# Reading an antibody interface with a Burkholderiales transcriptional regulator

The target is a transcriptional regulator from Burkholderiales, or possibly one domain of it: MKVGIATVEKYKARTMAIARGEYVPSADEPKAWFRSLETLAQVLSAKNRALLALIAETNPASLNELVEKAGRAKSNLSRTLRTMESYGLVHFEEGHRREIAPRVTYSGVELEMTFQ

The starting binder is an antibody Fv, with heavy-chain and light-chain variable domains: VH: DVQLQESGPSLVKPSQTLSLTCSVTGDSFDFQSWSWIRKFPGNRLEYMGYVNIAGRAYYNPSLKSRISITRDTSKNQYYLDLNSVTTEDTATYYCANNELDYWGQGTLVTVSA VL: DIVLTQSPATLSVTPGNSVSLSCRASQSDGDESHWYQQKSHESPRLLIKYASELHSGIPSRFRGRGRGTRFRLSINSVETEDFGMYFCQQTYLISYTFGGGTKLEIK

Backbone model:
Amino acid sequence: MKVGIATVEKYKARTMAIARGEYVPSADEPKAWFRSLETLAQVLSAKNRALLALIAETNPASLNELVEKAGRAKSNLSRTLRTMESYGLVHFEEGHRREIAPRVTYSGVELEMTFQ
Amino acid sequence: DVQLQESGPSLVKPSQTLSLTCSVTGDSFDFQSWSWIRKFPGNRLEYMGYVNIAGRAYYNPSLKSRISITRDTSKNQYYLDLNSVTTEDTATYYCANNELDYWGQGTLVTVSA
Amino acid sequence: DIVLTQSPATLSVTPGNSVSLSCRASQSDGDESHWYQQKSHESPRLLIKYASELHSGIPSRFRGRGRGTRFRLSINSVETEDFGMYFCQQTYLISYTFGGGTKLEIK
Repeated sequence: MKVGIATVEKYKARTMAIARGEYVPSADEPKAWFRSLETLAQVLSAKNRALLALIAETNPASLNELVEKAGRAKSNLSRTLRTMESYGLVHFEEGHRREIAPRVTYSGVELEMTFQ
Repeated sequence: DVQLQESGPSLVKPSQTLSLTCSVTGDSFDFQSWSWIRKFPGNRLEYMGYVNIAGRAYYNPSLKSRISITRDTSKNQYYLDLNSVTTEDTATYYCANNELDYWGQGTLVTVSA
Repeated sequence: DIVLTQSPATLSVTPGNSVSLSCRASQSDGDESHWYQQKSHESPRLLIKYASELHSGIPSRFRGRGRGTRFRLSINSVETEDFGMYFCQQTYLISYTFGGGTKLEIK
């Protein structure tokens, strides 16, 4: 998954240029944008990357199975997974007996940024 | 700061498709998902579903066969399509962000012959 | 699949008195329960998130508490502007469920 960093002003300017037809985004452009490296680091913290790796390795059948394997409180995992899902890093599938199972959507994250 | 506004027809005939647009203006940078919610006569709320920034949508199972939520990020617009409506789909329709702390003003849609 | 039962359905109160509204979930989700107010002709307004966190700009007379399947919203010294509908809402992963609501009305 490709992600990018942009200030609020630069992101708004990009969005307006697209809407006016002055800029056509390529297929290679980031799918998600963050205000800063610090914000990106909060979403992709060491804990959260370990959680993504655990999901990718074990393919849990439900949130309860992931809770058991991760040793974390269920509400904390639920919040983290929804945040990751909102960015497209995680998705949910109907698992066994109609349970909802978390899955990693991408094998990794690619950051594109320039020094200007 | 940020505003959400619903638009679309106020009257739809039974069996038709109800199509609504949510337009987002201002600073929506922190929004990652966009939800549709409706309020029936009698003050009952129903969560309909959402679409995330990656374009993946999730729907209330009671609506799954007739609902579609899509997005056009180039216009900062989010769409609700509800197929095969009946008079029971008469409601005020709201769009909101994923945390449901920013809501549009709502639009009343009446389904009537 | 999760059912939220709110009680009472209607609560009549004299301004200045305190009230408590109940929400019961059919399944436990921890602290993923939230409270909304909707006044006549207005959109829903978030009051309390995660059972007990007061949302920014909400008066401190509103207080949420609870965990597991039982949640309460308290309003200390009800003001005339507080009358309207109150909804609990539960989020579990991709599932969002609203309770049936409690109407707070003047006695």

The heavy chain meets the target around Tyr11, Trp33 to Arg35, and Glu85 to Tyr87. The light chain faces helical Arg79 and Arg82 and a nonpolar patch of Leu63, Phe92 and Ile100. Numbering runs sequentially along each chain, without an antibody numbering scheme.

All structures and outcomes here are computational predictions, not assay measurements. Each replacement is made in the working design, the best so far, and compared with it.

## Heavy-chain I53Q

Does I53Q make the antibody a weaker binder? No, it is predicted to be stronger.

In CDR-H2, Ile53 rests against target Ala32 and Tyr87. Glutamine keeps the Tyr87 contact and hydrogen-bonds to the Trp33 backbone, while its own backbone bonds to that of Ser86. Satisfying these polar groups probably helps, although other contacts shift too: heavy-chain Phe31 takes over from Phe29 at target Trp33, and light-chain Glu53 pairs with target Arg79. I53Q joins the working design.

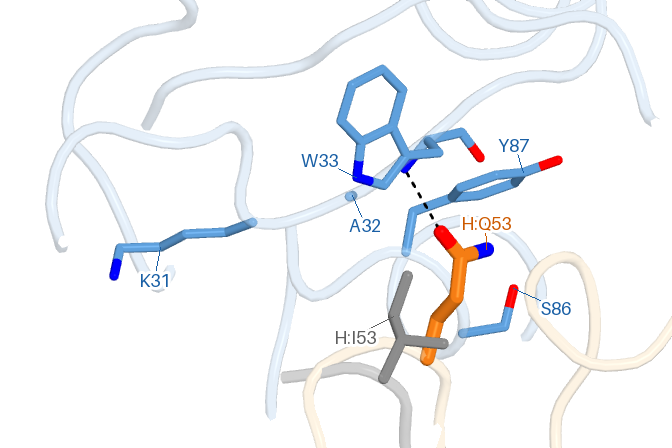
Heavy-chain I53Q near target Trp33, Ser86 and Tyr87, with the old side chain gray, the new one orange and target residues blue. Throughout, dashed lines are the polar contacts of just the one model drawn; the text follows the consensus of the predictions, so the two can differ.

## Heavy-chain D30E

Is complex formation favoured or disfavoured by D30E? Neither, according to the prediction.

Asp30 in CDR-H1 touches target Tyr11. The longer glutamate also reaches Trp33 and forms a salt bridge with Arg14, but light-chain Glu53 loses its bridge to target Arg79. The changes may cancel, and aspartate stays.

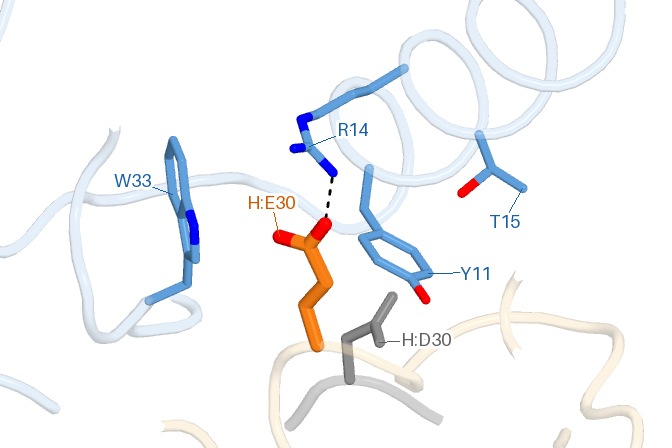
Heavy-chain D30E with target Tyr11, Arg14 and Trp33.

## Heavy-chain Y50F

Does the Y50F variant hold the target more tightly? Seemingly not; its modelled grip stays similar.

Tyr50 in CDR-H2 lies against target Glu85 and hydrogen-bonds to it. Phenylalanine preserves the contact without the bond, suggesting that the hydroxyl contributes little. Tyrosine is retained.

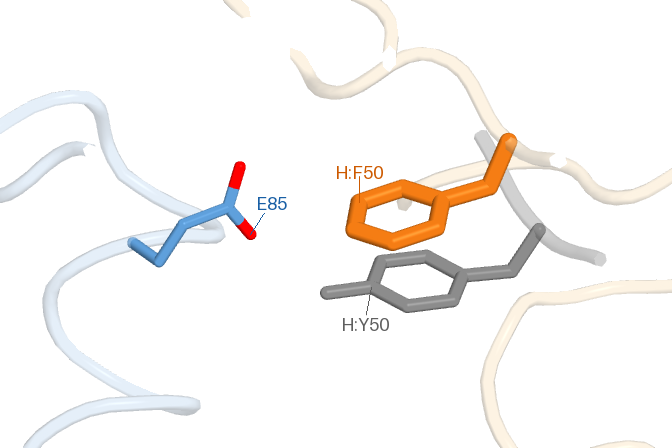
Heavy-chain Y50F beside target Glu85.

## Light-chain S28D

Might S28D weaken binding? No, the two designs are predicted to be equivalent.

Ser28 in CDR-L1 only grazes target Lys74. An aspartate could in principle pair with that lysine, but it makes no lasting contact, and light-chain Asp31 loses its bridge to target Arg79. Serine stays.

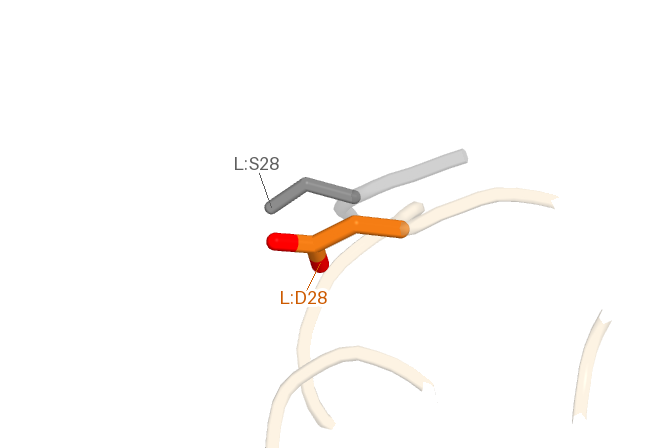
Light-chain S28D, with no target residue close enough to be drawn.

## Light-chain Y92S

Does Y92S favour or disfavour the complex? Computed formation is essentially unaffected.

Tyr92 in CDR-L3 leans on target Leu63 and Lys74. Serine gives up both, and light-chain Asp31 lets go of target Ser75 and Arg79. This edge of the interface appears to bear little load. The replacement is set aside.

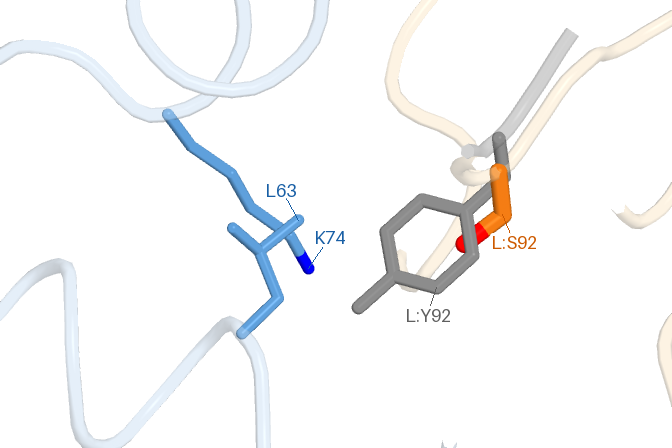
Light-chain Y92S with target Leu63 and Lys74.

## Heavy-chain F31D

Does the F31D variant grip more tightly? Apparently not; the predicted hold is much the same.

Phe31 in CDR-H1 covers target Val8, Trp33, Phe34 and Arg35, none of which aspartate engages. However, heavy-chain Phe29 returns to Trp33 and Phe34, so a neighbouring ring plausibly compensates. Phe31 remains.

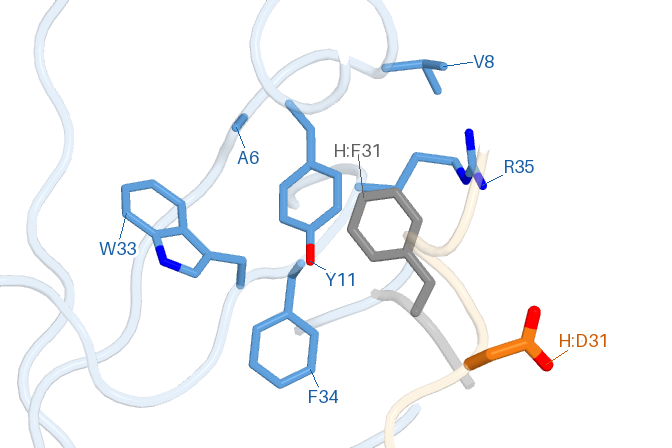
Heavy-chain F31D with target Val8, Trp33, Phe34 and Arg35.

## Heavy-chain S33Y

Would S33Y make this a weaker binder? Yes, weaker in the prediction.

Ser33 in CDR-H1 just brushes target Ser86. Tyrosine makes fuller contact there, while the light chain loses its Asp31 bond to target Ser75 and its Glu53 bridge to Arg79. The bulky ring may disturb the fit, but those losses also occur in neutral designs, so the cause is uncertain. Serine is kept.

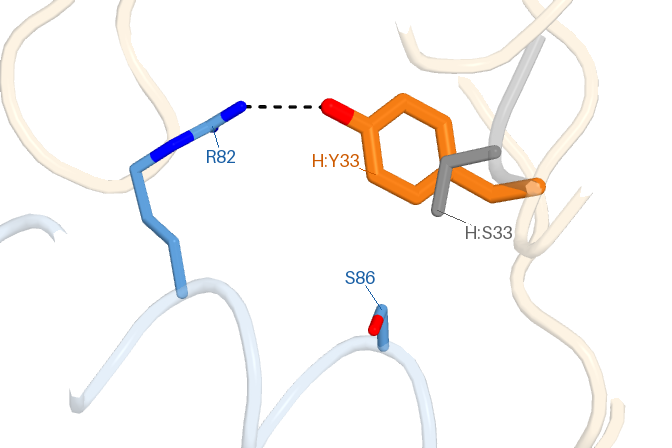
Heavy-chain S33Y near target Arg82 and Ser86.

## Light-chain I94V

Is the complex favoured or disfavoured by I94V? Neither, as modelled.

Ile94 in CDR-L3 meets target Phe92 and Ile100. Valine, one carbon smaller, reaches only Phe92, and that remaining nonpolar contact seems sufficient. Isoleucine stays.

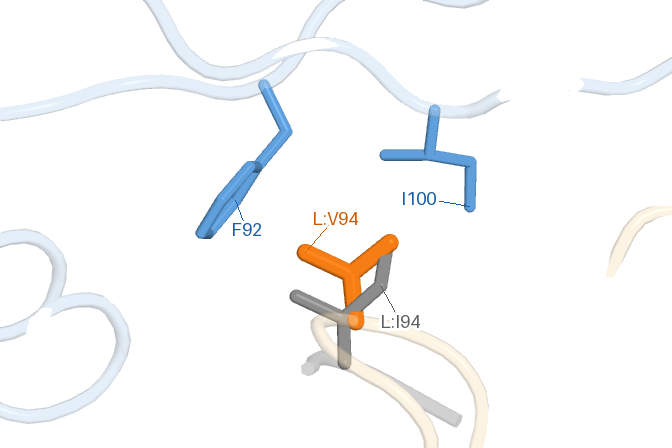
Light-chain I94V with target Phe92 and Ile100.

## Heavy-chain Y50V

Does the Y50V variant hold on more firmly? Seemingly not; its computed grip is similar.

Valine loses both the hydrogen bond and the ring contact with target Glu85, while the backbone of light-chain Leu93 gains a bond to target Ser78. Together with Y50F, this suggests that neither hydroxyl nor ring is essential. Tyr50 is left in place.

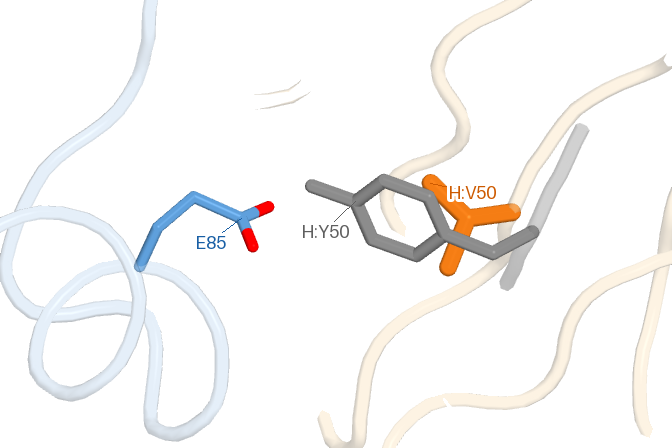
Heavy-chain Y50V beside target Glu85.

## Light-chain S95Y

Could S95Y weaken binding? On the contrary, it is predicted to strengthen it.

Ser95 in CDR-L3 has no persistent partner. Tyrosine lies against target Glu94, Arg98 and Ile100 and hydrogen-bonds to Glu94. Light-chain Tyr92 also shifts from target Lys74 to Ile100. A ring with a polar tip probably suits this partly charged, partly nonpolar surface. S95Y is carried forward.

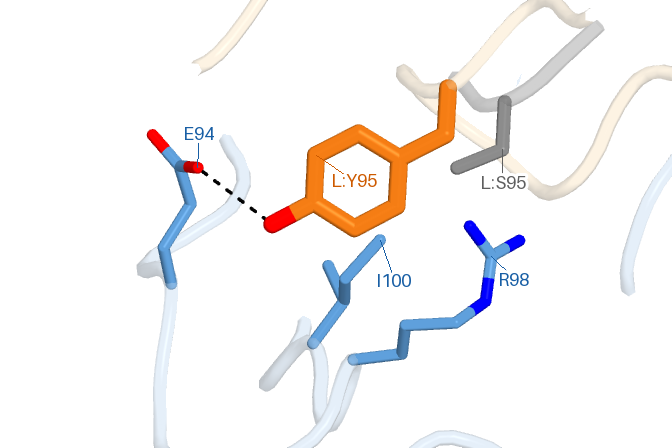
Light-chain S95Y with target Glu94, Arg98 and Ile100.

## Light-chain D31N

Does D31N favour or disfavour complex formation? The prediction shows no real difference.

Asp31 in CDR-L1 forms a salt bridge with target Arg79, which neutral asparagine gives up. Heavy-chain Asp27 gains one with target Arg35, possibly offsetting the loss. Aspartate is retained.

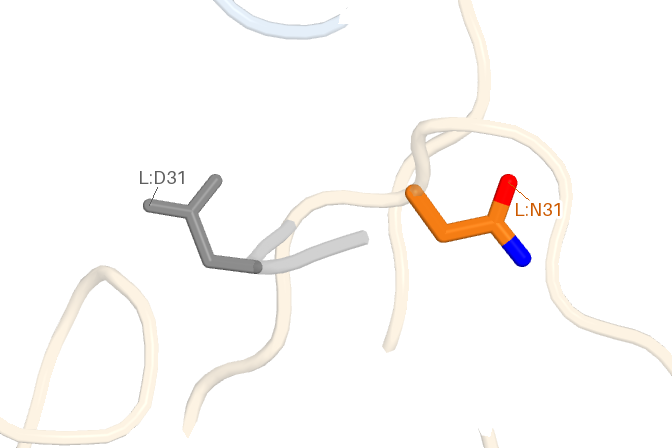
Light-chain D31N, with the old binder laid onto the new pose and no target residue close enough to be drawn.

## Heavy-chain D30I

Does the D30I variant hold the target more tightly? Seemingly yes, as computed.

By this stage Asp30 has no stable contact. Isoleucine settles against target Tyr11 and Trp33, and heavy-chain Phe31 gains contacts with target Ala6 and Phe34. Glutamate reached Tyr11 and Trp33 in an earlier design without benefit, so the advantage may lie in covering these rings without burying a charge. D30I enters the working design.

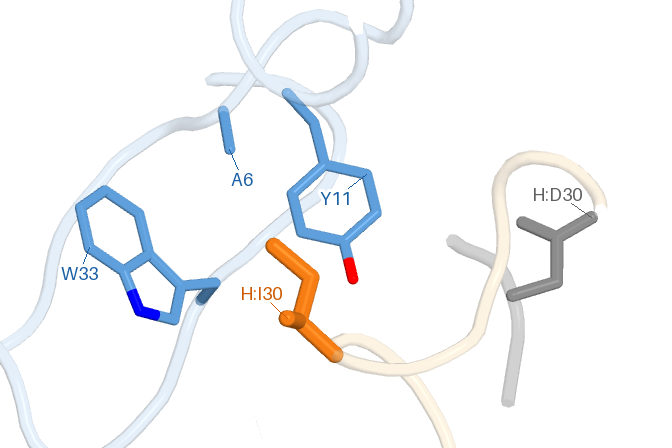
Heavy-chain D30I with target Ala6, Tyr11 and Trp33, the old binder laid onto the new pose.

## Light-chain T91S

Is the antibody a weaker binder with T91S? Yes, it is expected to be weaker.

Thr91 in CDR-L3 presses against target Arg82, which serine scarcely reaches. Light-chain Ile94 and Tyr95 also lose their contact and hydrogen bond, respectively, with target Glu94. Threonine's methyl group may both support the arginine and position the loop. Threonine stays.

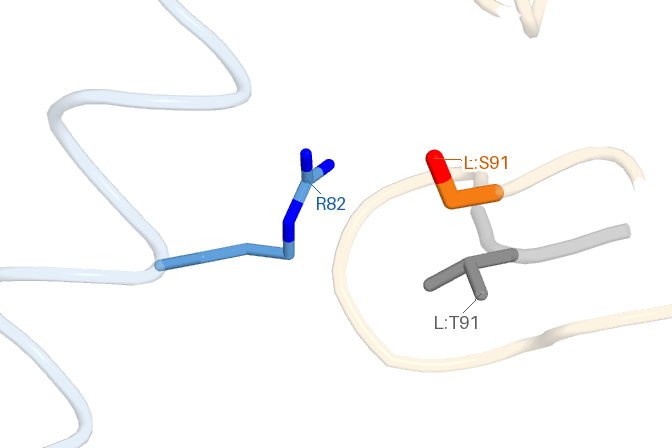
Light-chain T91S beside target Arg82.

## Heavy-chain A54L

Is complex formation favoured or disfavoured by A54L? Neither; it is predicted to be unaffected.

Ala54 in CDR-H2 skims target Lys31, Tyr87 and Gly88. Leucine contacts these more fully and adds Met1 and Ala32, but heavy-chain Gln53 shifts from target Ser86 and Tyr87 toward Trp33. The extra bulk may simply trade one contact for another. Alanine remains.

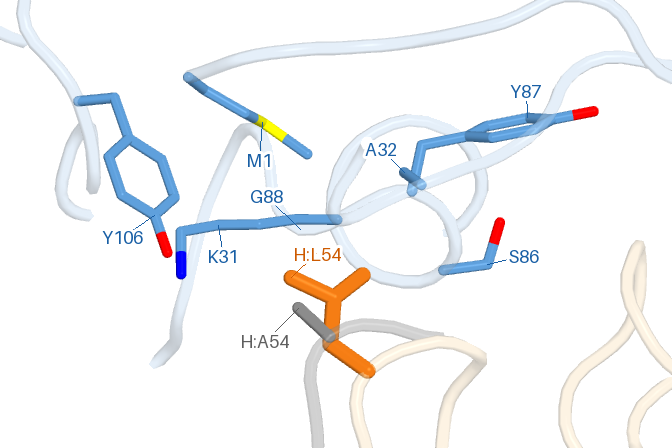
Heavy-chain A54L with target Met1, Lys31, Ala32, Tyr87 and Gly88.

## Light-chain E32V

Does the E32V variant cling more tightly? Apparently not; its modelled hold stays similar.

Glu32 in CDR-L1 hydrogen-bonds to target Ser78 and pairs with Arg82. Valine does neither, and heavy-chain Gln53 loses its bond to the target's Trp33 backbone. The contacts do not explain why these losses cost so little. Glutamate is kept.

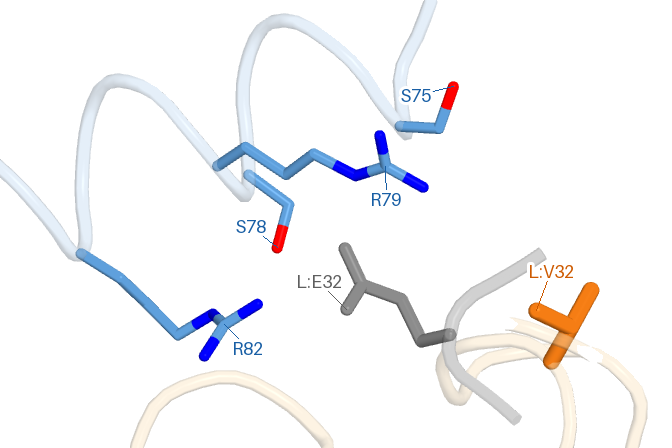
Light-chain E32V with target Ser78, Arg79 and Arg82.

## The resulting design

The best design combines heavy-chain I53Q and D30I with light-chain S95Y: VH: DVQLQESGPSLVKPSQTLSLTCSVTGDSFIFQSWSWIRKFPGNRLEYMGYVNQAGRAYYNPSLKSRISITRDTSKNQYYLDLNSVTTEDTATYYCANNELDYWGQGTLVTVSA VL: DIVLTQSPATLSVTPGNSVSLSCRASQSDGDESHWYQQKSHESPRLLIKYASELHSGIPSRFRGRGRGTRFRLSINSVETEDFGMYFCQQTYLIYYTFGGGTKLEIK

It is predicted to bind far better than the starting antibody, and its interface is modelled with confidence.

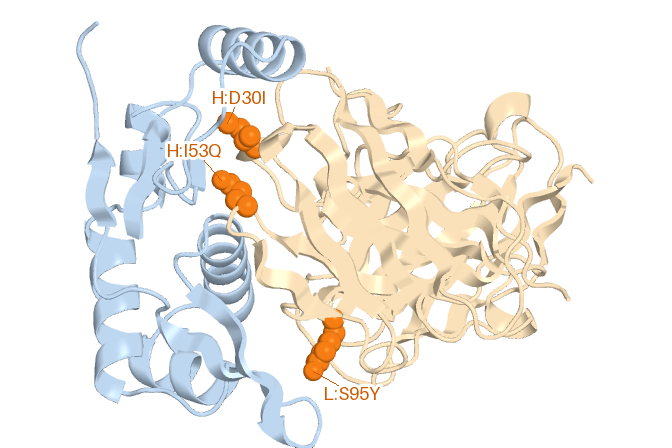
The whole final complex, with the target pale blue, the binder pale orange and side chains that differ from the start as orange spheres.

## What this target wants

The predictions favour nonpolar cover for target Tyr11 and Trp33, supplied by heavy-chain Ile30 with an aromatic neighbour. They also favour glutamine at heavy-chain 53, within hydrogen-bonding reach of the target backbone, and tyrosine at light-chain 95 across target Glu94, Arg98 and Ile100.

Heavy-chain Asn52 and Tyr58 engage target Glu85, and light-chain Leu93 occupies the nonpolar patch, but these residues are never replaced, so their importance is untested.

The predictions argue against enlarging heavy-chain Ser33 to tyrosine or trimming light-chain Thr91 to serine. Adding an acid at heavy-chain 30 or light-chain 28 is not a promising route, since neither D30E nor S28D helps, and the light-chain Asp31 and Glu32 salt bridges each appear dispensable. Matching a side chain to the local surface seems to matter more than accumulating contacts.